Fitting a minibinder to an actinomycete protease

How does a small helical protein hold on to a surface that is part oily and part charged? The site considered here, on a protease from Actinomycetes, mixes nonpolar side chains, aromatic rings and charged groups across helices and loops. A binder has to cover the oily parts while leaving the polar ones either a partner or access to water. All the structures and outcomes that follow are computed, and none is measured.

The target: MTRTLVAGIGNIFLGDDGFGVETARRLAGGRLPEHVEVADIGVRGVHLAYQLLDGYDTLVLVDATARGEAPGTLYVIEYDGPGADPGAVPAIDGHRMTPDTVLALLDTLCAGTGGRPPRRTLIVGCEPASVEEGIGLSPPVSDAVPEAVRLIEELLRDGEPSTAPAGAAEAPPAR

The starting binder, 77 residues long: PSFKERRKEILRNLVDAFKYLIKQIEKNGLLSEEEIDEVRIEFEKLVLEAIKVDTDEELDKVVEKMKKIIKELKALQ

In silico complex, binder last:
Amino acid sequence: MTRTLVAGIGNIFLGDDGFGVETARRLAGGRLPEHVEVADIGVRGVHLAYQLLDGYDTLVLVDATARGEAPGTLYVIEYDGPGADPGAVPAIDGHRMTPDTVLALLDTLCAGTGGRPPRRTLIVGCEPASVEEGIGLSPPVSDAVPEAVRLIEELLRDGEPSTAPAGAAEAPPAR
Amino acid sequence: PSFKERRKEILRNLVDAFKYLIKQIEKNGLLSEEEIDEVRIEFEKLVLEAIKVDTDEELDKVVEKMKKIIKELKALQ
């Protein structure tokens, strides 16, 4: 049976940096396929890397992603594996880890323990308007959460797809 | 087998044992969520430490700490 983890990343106390956690919480509150697990990771990137040693086939990371587009723009990025950031062991100092740093740590853990990383990793991102201190999403990012949930649900239902290519500019914004 | 291969097998076994015990502890409500998070952080740091060492002596010291955690978790059962 294939296993999928959807992981919400970010600091809910820093405005739109809470996008990933809020999207994951909303997804968890709905009906999920049997093979899908949802995790509210927040800022605990080391724990996420350790959890991934349980053997998931697909990982979906949900995180605020600044790329210079309009706030609320959604992205789907396919991670290409260790070659994209062949890692030195990242320095871990208690700071919030980015998806790239979590995945680099996971590669180190897999090499050191005999674990296996997911076969497919997707990052679902949203362009933030503000990451200043405060609880709650800005209007454009808040409006994007339901769209992100639907996008993730579609990705999970489509299953073993397609040969669609990965890339930052690939997914159009959900409108 | 090489040092790296022996380390890999040892760490895999300890990680598997730890994850199993945490699942049992969660299922049975034997520790609070806070207590579980604390022990996970401690164990996870030890795994990373064990990956970075270069000698059997260094590995043994880290593994003893990991085994102590596992023994303490077993004692809660």

The binder presents two helices. On helix 1, K8 lies against the target's G112, T113 and G114, while K19 forms a salt bridge with the target's D54. On helix 2, D37 pairs with the target's R44, and R40, E44, V47, L48 and I51 run along a strip made of the target's H47, Y50, L105, L109 and G112. Each step makes one mutation in the best design so far and is judged against that design.

1. Problem: How should R7Q, on helix 1, rank against the starting design in binding the target? Solution: Below it, by prediction. R7 only grazes the target's G112, yet with glutamine the binder has no reliable placement. So light a contact does not explain the loss. The arginine stays.

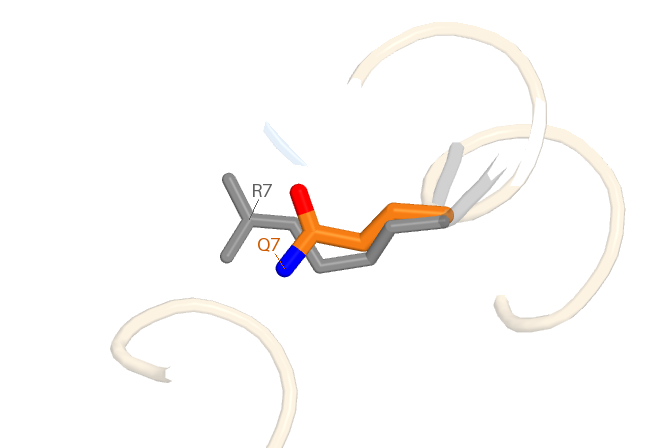
R7Q, with no target residue near enough to draw; close-ups show the old side chain in gray, the new in orange and target residues in blue. Dashes in these pictures mark polar contacts in a single prediction; only those that persist from model to model count as bonds in the text.

2. Problem: Is F18M, on helix 1, bad news for binding? Solution: Yes, it is predicted to be very bad news. F18 has no consistent contact with the target, but with methionine the complex becomes uncertain. Perhaps the rigid ring supports the binder's own shape in a way that a flexible chain cannot. F18 is retained.

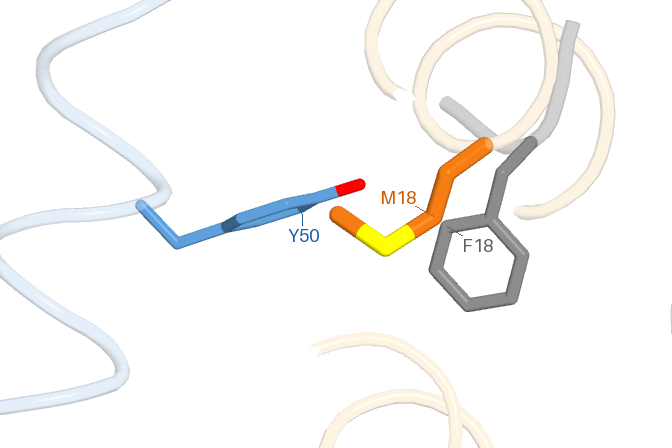
F18M laid onto the earlier design's pose, with the target's Y50.

3. Problem: Would F43M, on helix 2, help or hurt the interaction? Solution: Neither, really, as modelled. F43 makes no lasting contact with the target, and methionine merely brushes the target's Y50. The same exchange of side chains evidently matters at one position and not at another. The starting design remains the reference.

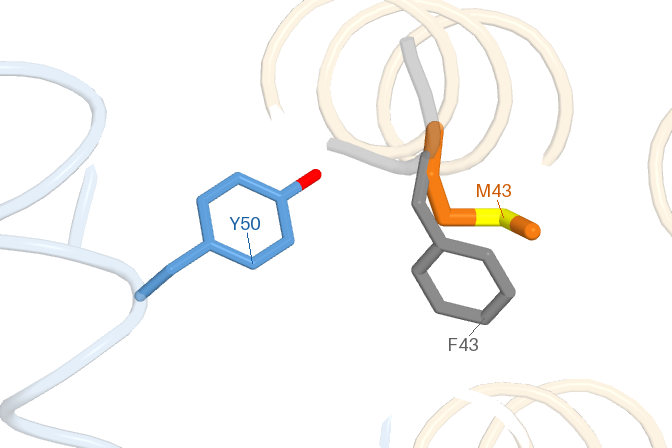
F43M beside the target's Y50.

4. Problem: Would you expect F18Q to help this binder engage the target? Solution: No, it is predicted to hinder engagement severely. Again no dependable arrangement emerges. Since both a polar and a nonpolar replacement fail, oiliness alone seems insufficient here, and the ring's size or shape probably matters. F18 stays.

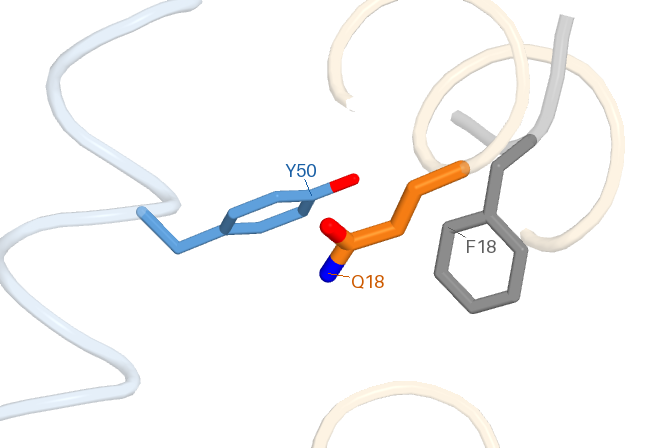
F18Q laid onto the earlier design's pose, with the target's Y50.

5. Problem: Where should E44Y, on helix 2, rank against the best design so far? Solution: Far above it, by prediction. E44 hydrogen-bonds to the target's H47 and rests against its Y50. Tyrosine gives up that bond and lies against the target's Y50 and L53. Meanwhile the binder's L11 reaches the target's T113, its D37 meets the target's H47, and its K19 moves a hydrogen bond from the backbone of the target's Y50 to that of L53. A carboxylate is costly to strip of water, so an uncharged residue plausibly suits this oily spot better. E44Y is carried forward.

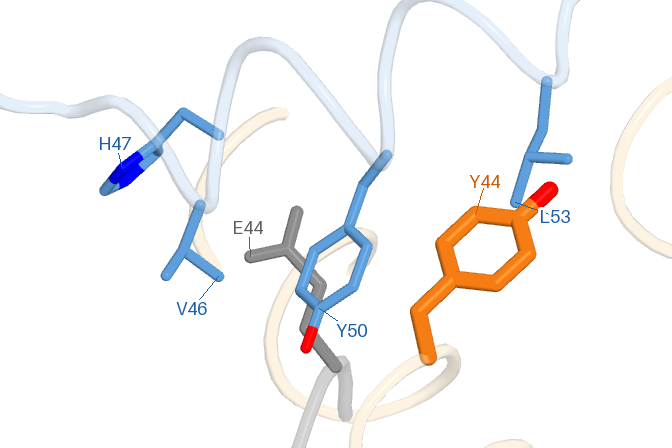
E44Y with the target's V46, H47, Y50 and L53.

6. Problem: Does L11F, on helix 1, spell bad news for binding? Solution: Yes, the prediction is worse. L11 sits against the target's T113, whereas phenylalanine only skims G112 and T113, and the binder shifts. Its R12 and V15 find new contacts, but its K8 leaves the target's G114 and its K19 loses the bond to the target's L53 backbone. The ring may be too bulky to settle here. Leucine stays.

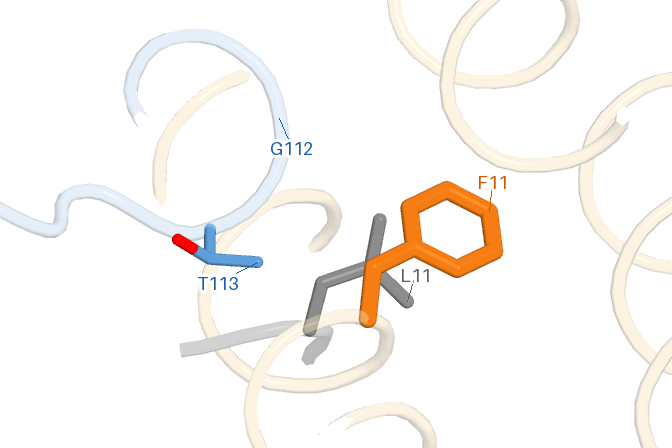
L11F with the target's G112 and T113.

7. Problem: Would I41L, on helix 2, help or hurt? Solution: Hurt, according to the prediction. I41 lies against the target's V46, H47 and Y50. Leucine touches the target's I92 instead, and the binder moves, taking its L11 off the target's T113. These side chains are isomers, so the difference presumably lies in where they branch and how that fits the surface. I41 is kept.

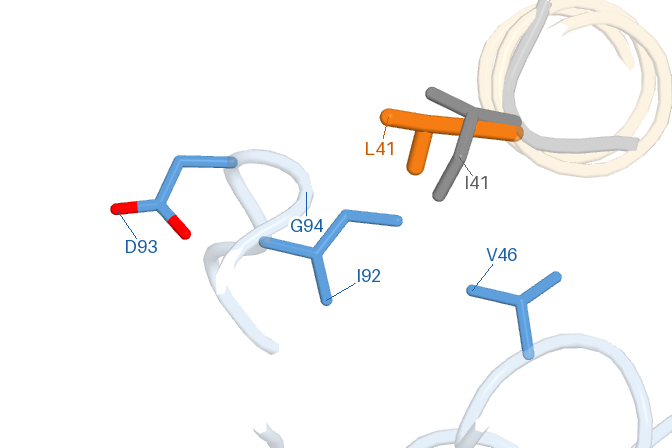
I41L, the old binder laid onto the new pose, with the target's V46, I92, D93 and G94.

8. Problem: Would you expect L48Y, on helix 2, to improve engagement? Solution: No, predicted engagement seems unaffected. L48 touches the target's Y50, L105 and L109. Tyrosine keeps L105 and L109, trades Y50 for the target's loop residues V89 and I92, and hydrogen-bonds to the backbone of P90. There appears to be room for a ring, but a longer reach need not bring a net gain. The mutation is set aside.

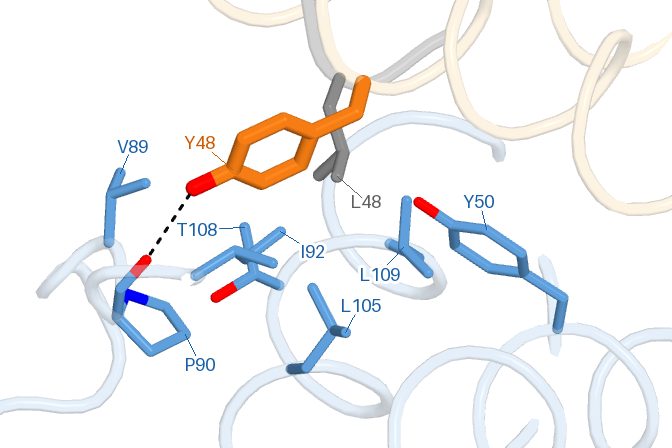
L48Y with the target's Y50, V89, P90, I92, L105, T108 and L109.

9. Problem: How should K19D, on helix 1, rank against the best design so far? Solution: Far below it in predicted binding. K19 lies along the target's L53 and D54 and donates a hydrogen bond to the L53 backbone. With aspartate, the binder finds no convincing position. A short, negative side chain cannot donate that bond and would probably be repelled by the target's D54. Lysine stays.

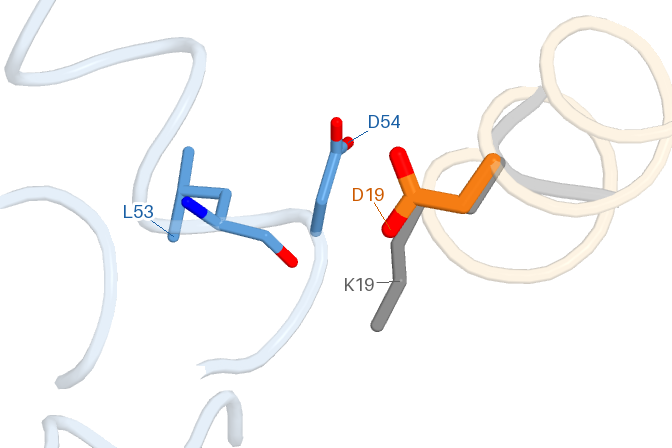
K19D laid onto the earlier design's pose, with the target's L53 and D54.

10. Problem: Is V15I, on helix 1, bad news for the binder? Solution: Yes, predicted binding is worse. V15 touches the target's T113, while isoleucine turns to its Y50. The binder's F18 also reaches that ring, but its L11 loses the target's T113 and its D37 loses the target's H47. One added carbon seems enough to disturb the seating of both helices. Valine is retained.

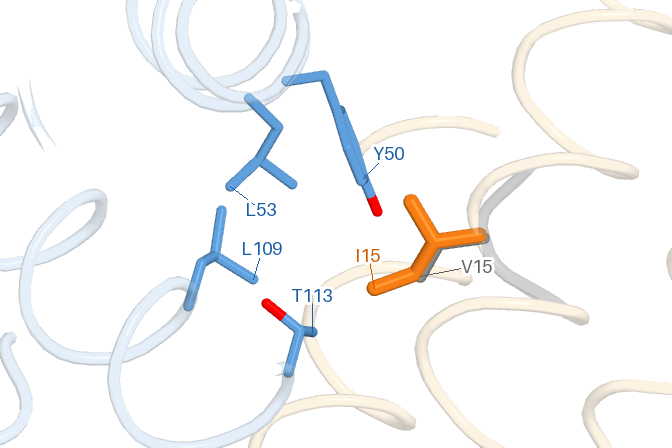
V15I, the old binder laid onto the new pose, with the target's Y50, L53, L109 and T113.

11. Problem: Would L11A help or hurt the interaction? Solution: It is expected to hurt. Where leucine rests on the target's T113, alanine hardly reaches G112 and T113. Despite some new contacts elsewhere, the binder's D37 and I41 lose the target's H47, and its L48 loses the target's L109. Taken with step 6, this suggests that position 11 prefers a medium-sized side chain. L11 stays.

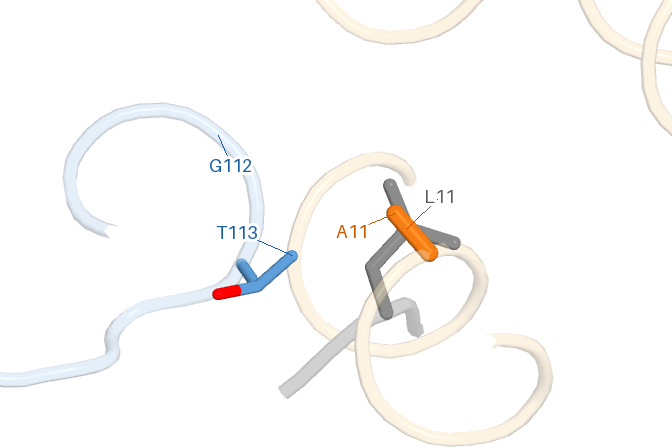
L11A with the target's G112 and T113.

12. Problem: Would you expect K8L, on helix 1, to help the binder engage? Solution: No, the modelled engagement is about the same. K8 lies against the target's T113 and G114, and leucine lightly touches the stretch from A111 to G114. Lysine has no salt bridge to lose here, which may be why its charge is dispensable. K8 remains.

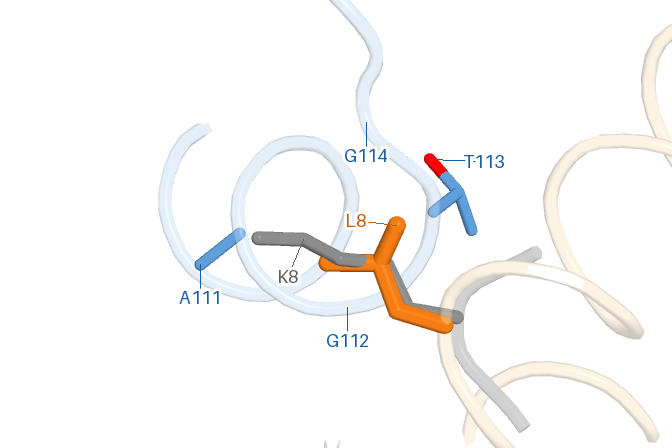
K8L with the target's A111, G112, T113 and G114.

13. Problem: Where should R40E, on helix 2, rank against the best design so far? Solution: Far above it, by prediction. R40 forms a salt bridge with the target's D54. Glutamate gives this up, hydrogen-bonds to the target's H47, nestles against H47 and Y50, and bonds to Y50 through its own backbone. The binder shifts, bringing its L11 to the target's G112, its R12 to T113 and its V15 to Y50. Glutamate can accept hydrogen bonds, and it seems to give the histidine a partner without occupying the oily spot at position 44. R40E joins E44Y.

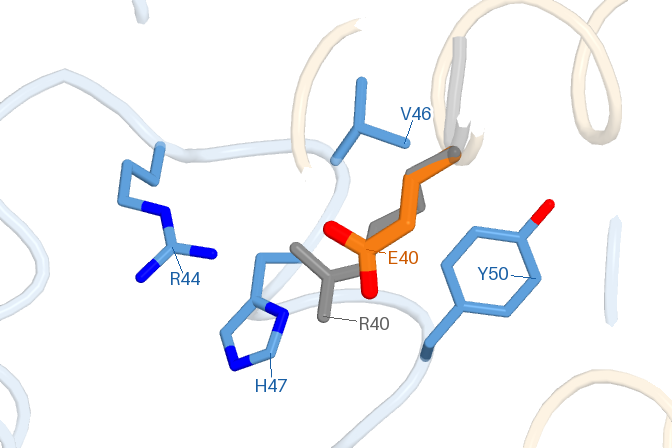
R40E, the old binder laid onto the new pose, with the target's R44, V46, H47 and Y50.

14. Problem: Is K19R bad news for binding? Solution: No, it is predicted to be neither good nor bad. In the shifted pose, K19 hydrogen-bonds to the backbone of the target's Y50, lies against Y50 and L53, and forms a salt bridge with D54. Arginine does all the same things, so either long, positive side chain appears to serve. Lysine is kept.

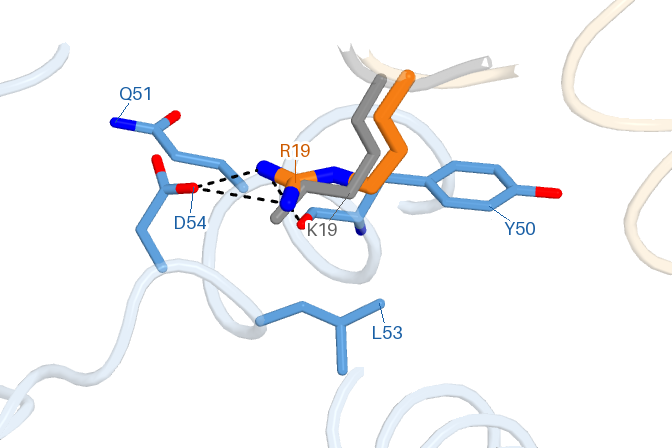
K19R with the target's Y50, Q51, L53 and D54.

15. Problem: Would L48F help or hurt? Solution: Neither, in the prediction. L48 now rests on the target's T108. Phenylalanine keeps that contact and extends to the target's G87, A88 and V89, while the binder's V15 lets go of the target's Y50. As in step 8, a ring reaches the loop with no evident profit. L48 stays.

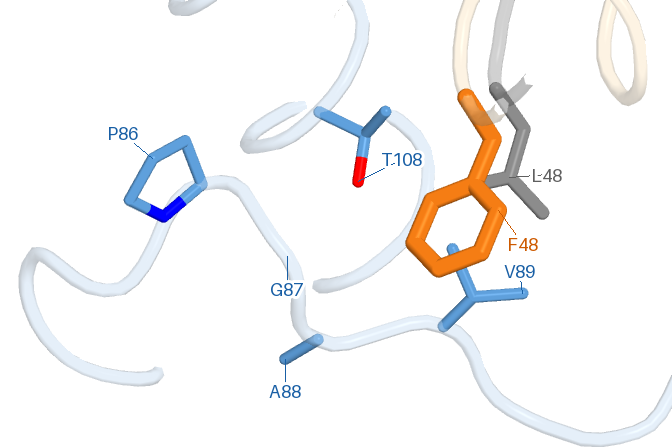
L48F with the target's P86, G87, A88, V89 and T108.

16. Problem: Would you expect K19E to help engagement? Solution: No, it should hinder it, as computed. Glutamate still touches the target's Y50, but it loses lysine's hydrogen bond and salt bridge and puts a negative charge near the target's D54. The binder's E33 and D37 also lose their salt bridges with the target's R44. Both acids tried here fare worse, which points to charge as the cause. K19 is retained.

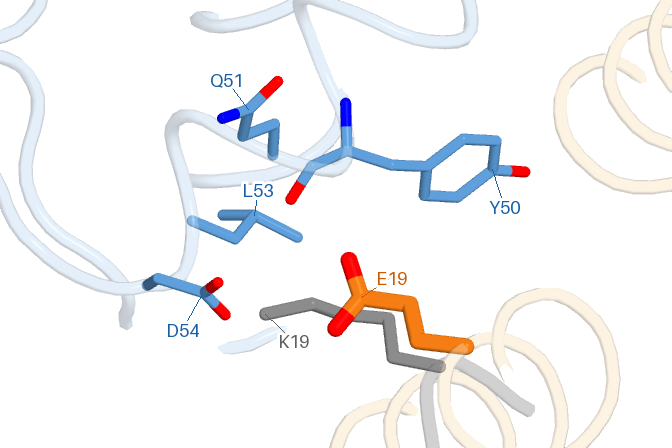
K19E with the target's Y50, Q51, L53 and D54.

17. Problem: How should Y44V rank against the best design so far? Solution: Above it in predicted binding. Y44 by now lies against the target's I92, L105, T108 and L109 and hydrogen-bonds to T108. Valine touches the target's V46, Y50, I92 and L109, and keeps the bond from its backbone to Y50. The binder's K45 gains a hydrogen bond to the target's I92 backbone and its L48 reaches the target's L105, although its L11 and V15 lose contacts. Presumably this spot favors an uncharged residue, and in the present pose a compact one lets helix 2 settle better. Y44V is carried forward.

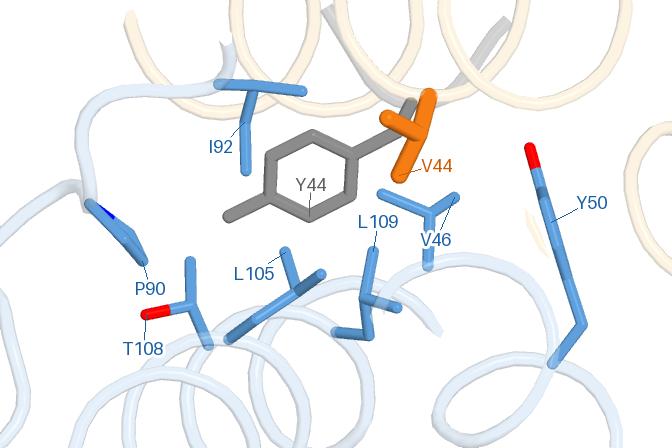
Y44V with the target's V46, Y50, P90, I92, L105, T108 and L109.

18. Problem: Does I41M mean bad news for binding? Solution: No, the prediction is essentially unchanged. Isoleucine and methionine both touch the target's V46 and I92, though the binder's K45 loses its bond to the I92 backbone. Methionine may be flexible enough to adapt where leucine did not, but step 7 began from a different pose, so the comparison is loose. I41 stays.

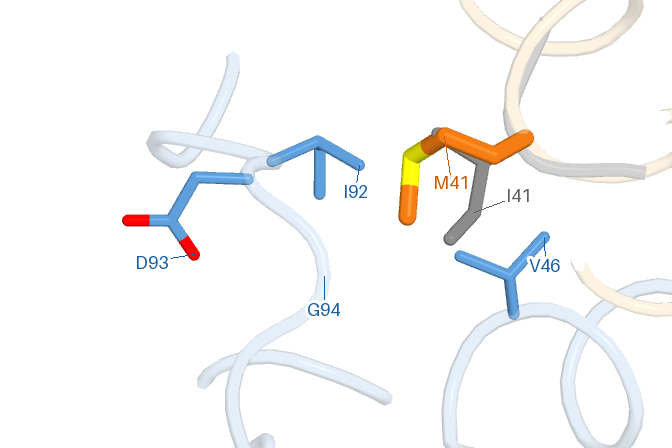
I41M with the target's V46, I92, D93 and G94.

The best design overall comes from step 17 and differs from the start by R40E and E44V. It is predicted to bind far better, with a confidently modelled interface.

The final binder: PSFKERRKEILRNLVDAFKYLIKQIEKNGLLSEEEIDEVEIEFVKLVLEAIKVDTDEELDKVVEKMKKIIKELKALQ

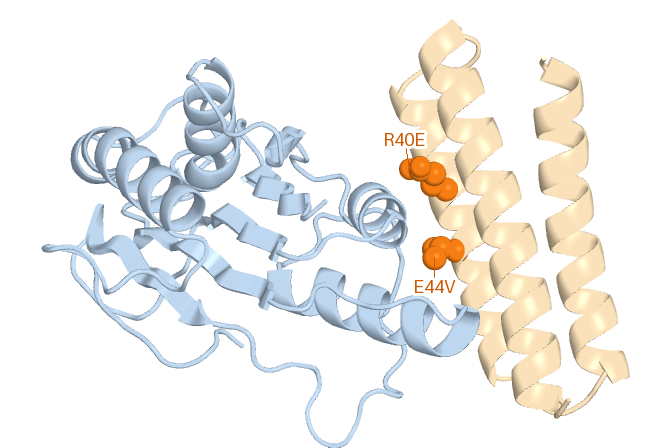
The whole final complex, with the target in pale blue, the binder in pale orange and the side chains that differ from the start as orange spheres.

What, then, does this target want? On helix 2, the predictions favor a compact nonpolar residue at binder position 44, among the target's V46, Y50, I92 and L109, and a glutamate at position 40 to partner the target's H47. Isoleucine or methionine at position 41 covers the target's V46 and I92. The binder's V47, L48 and I51 extend the nonpolar face, and a ring at position 48 is tolerated without gain.

Around that core, the predictions favor complementary charges. Position 19 needs lysine or arginine facing the target's D54, which the binder's K23 also reaches in the final model, while the binder's E33 and D37 pair with the target's R44. They also favor keeping R7, L11, V15 and F18 on helix 1, where the binder's F18 ends up against the target's Y50. The choices they count against are an acid at position 19, the original glutamate at 44, leucine at 41, a much larger or smaller residue at 11, extra bulk at 15 and the loss of the ring at 18.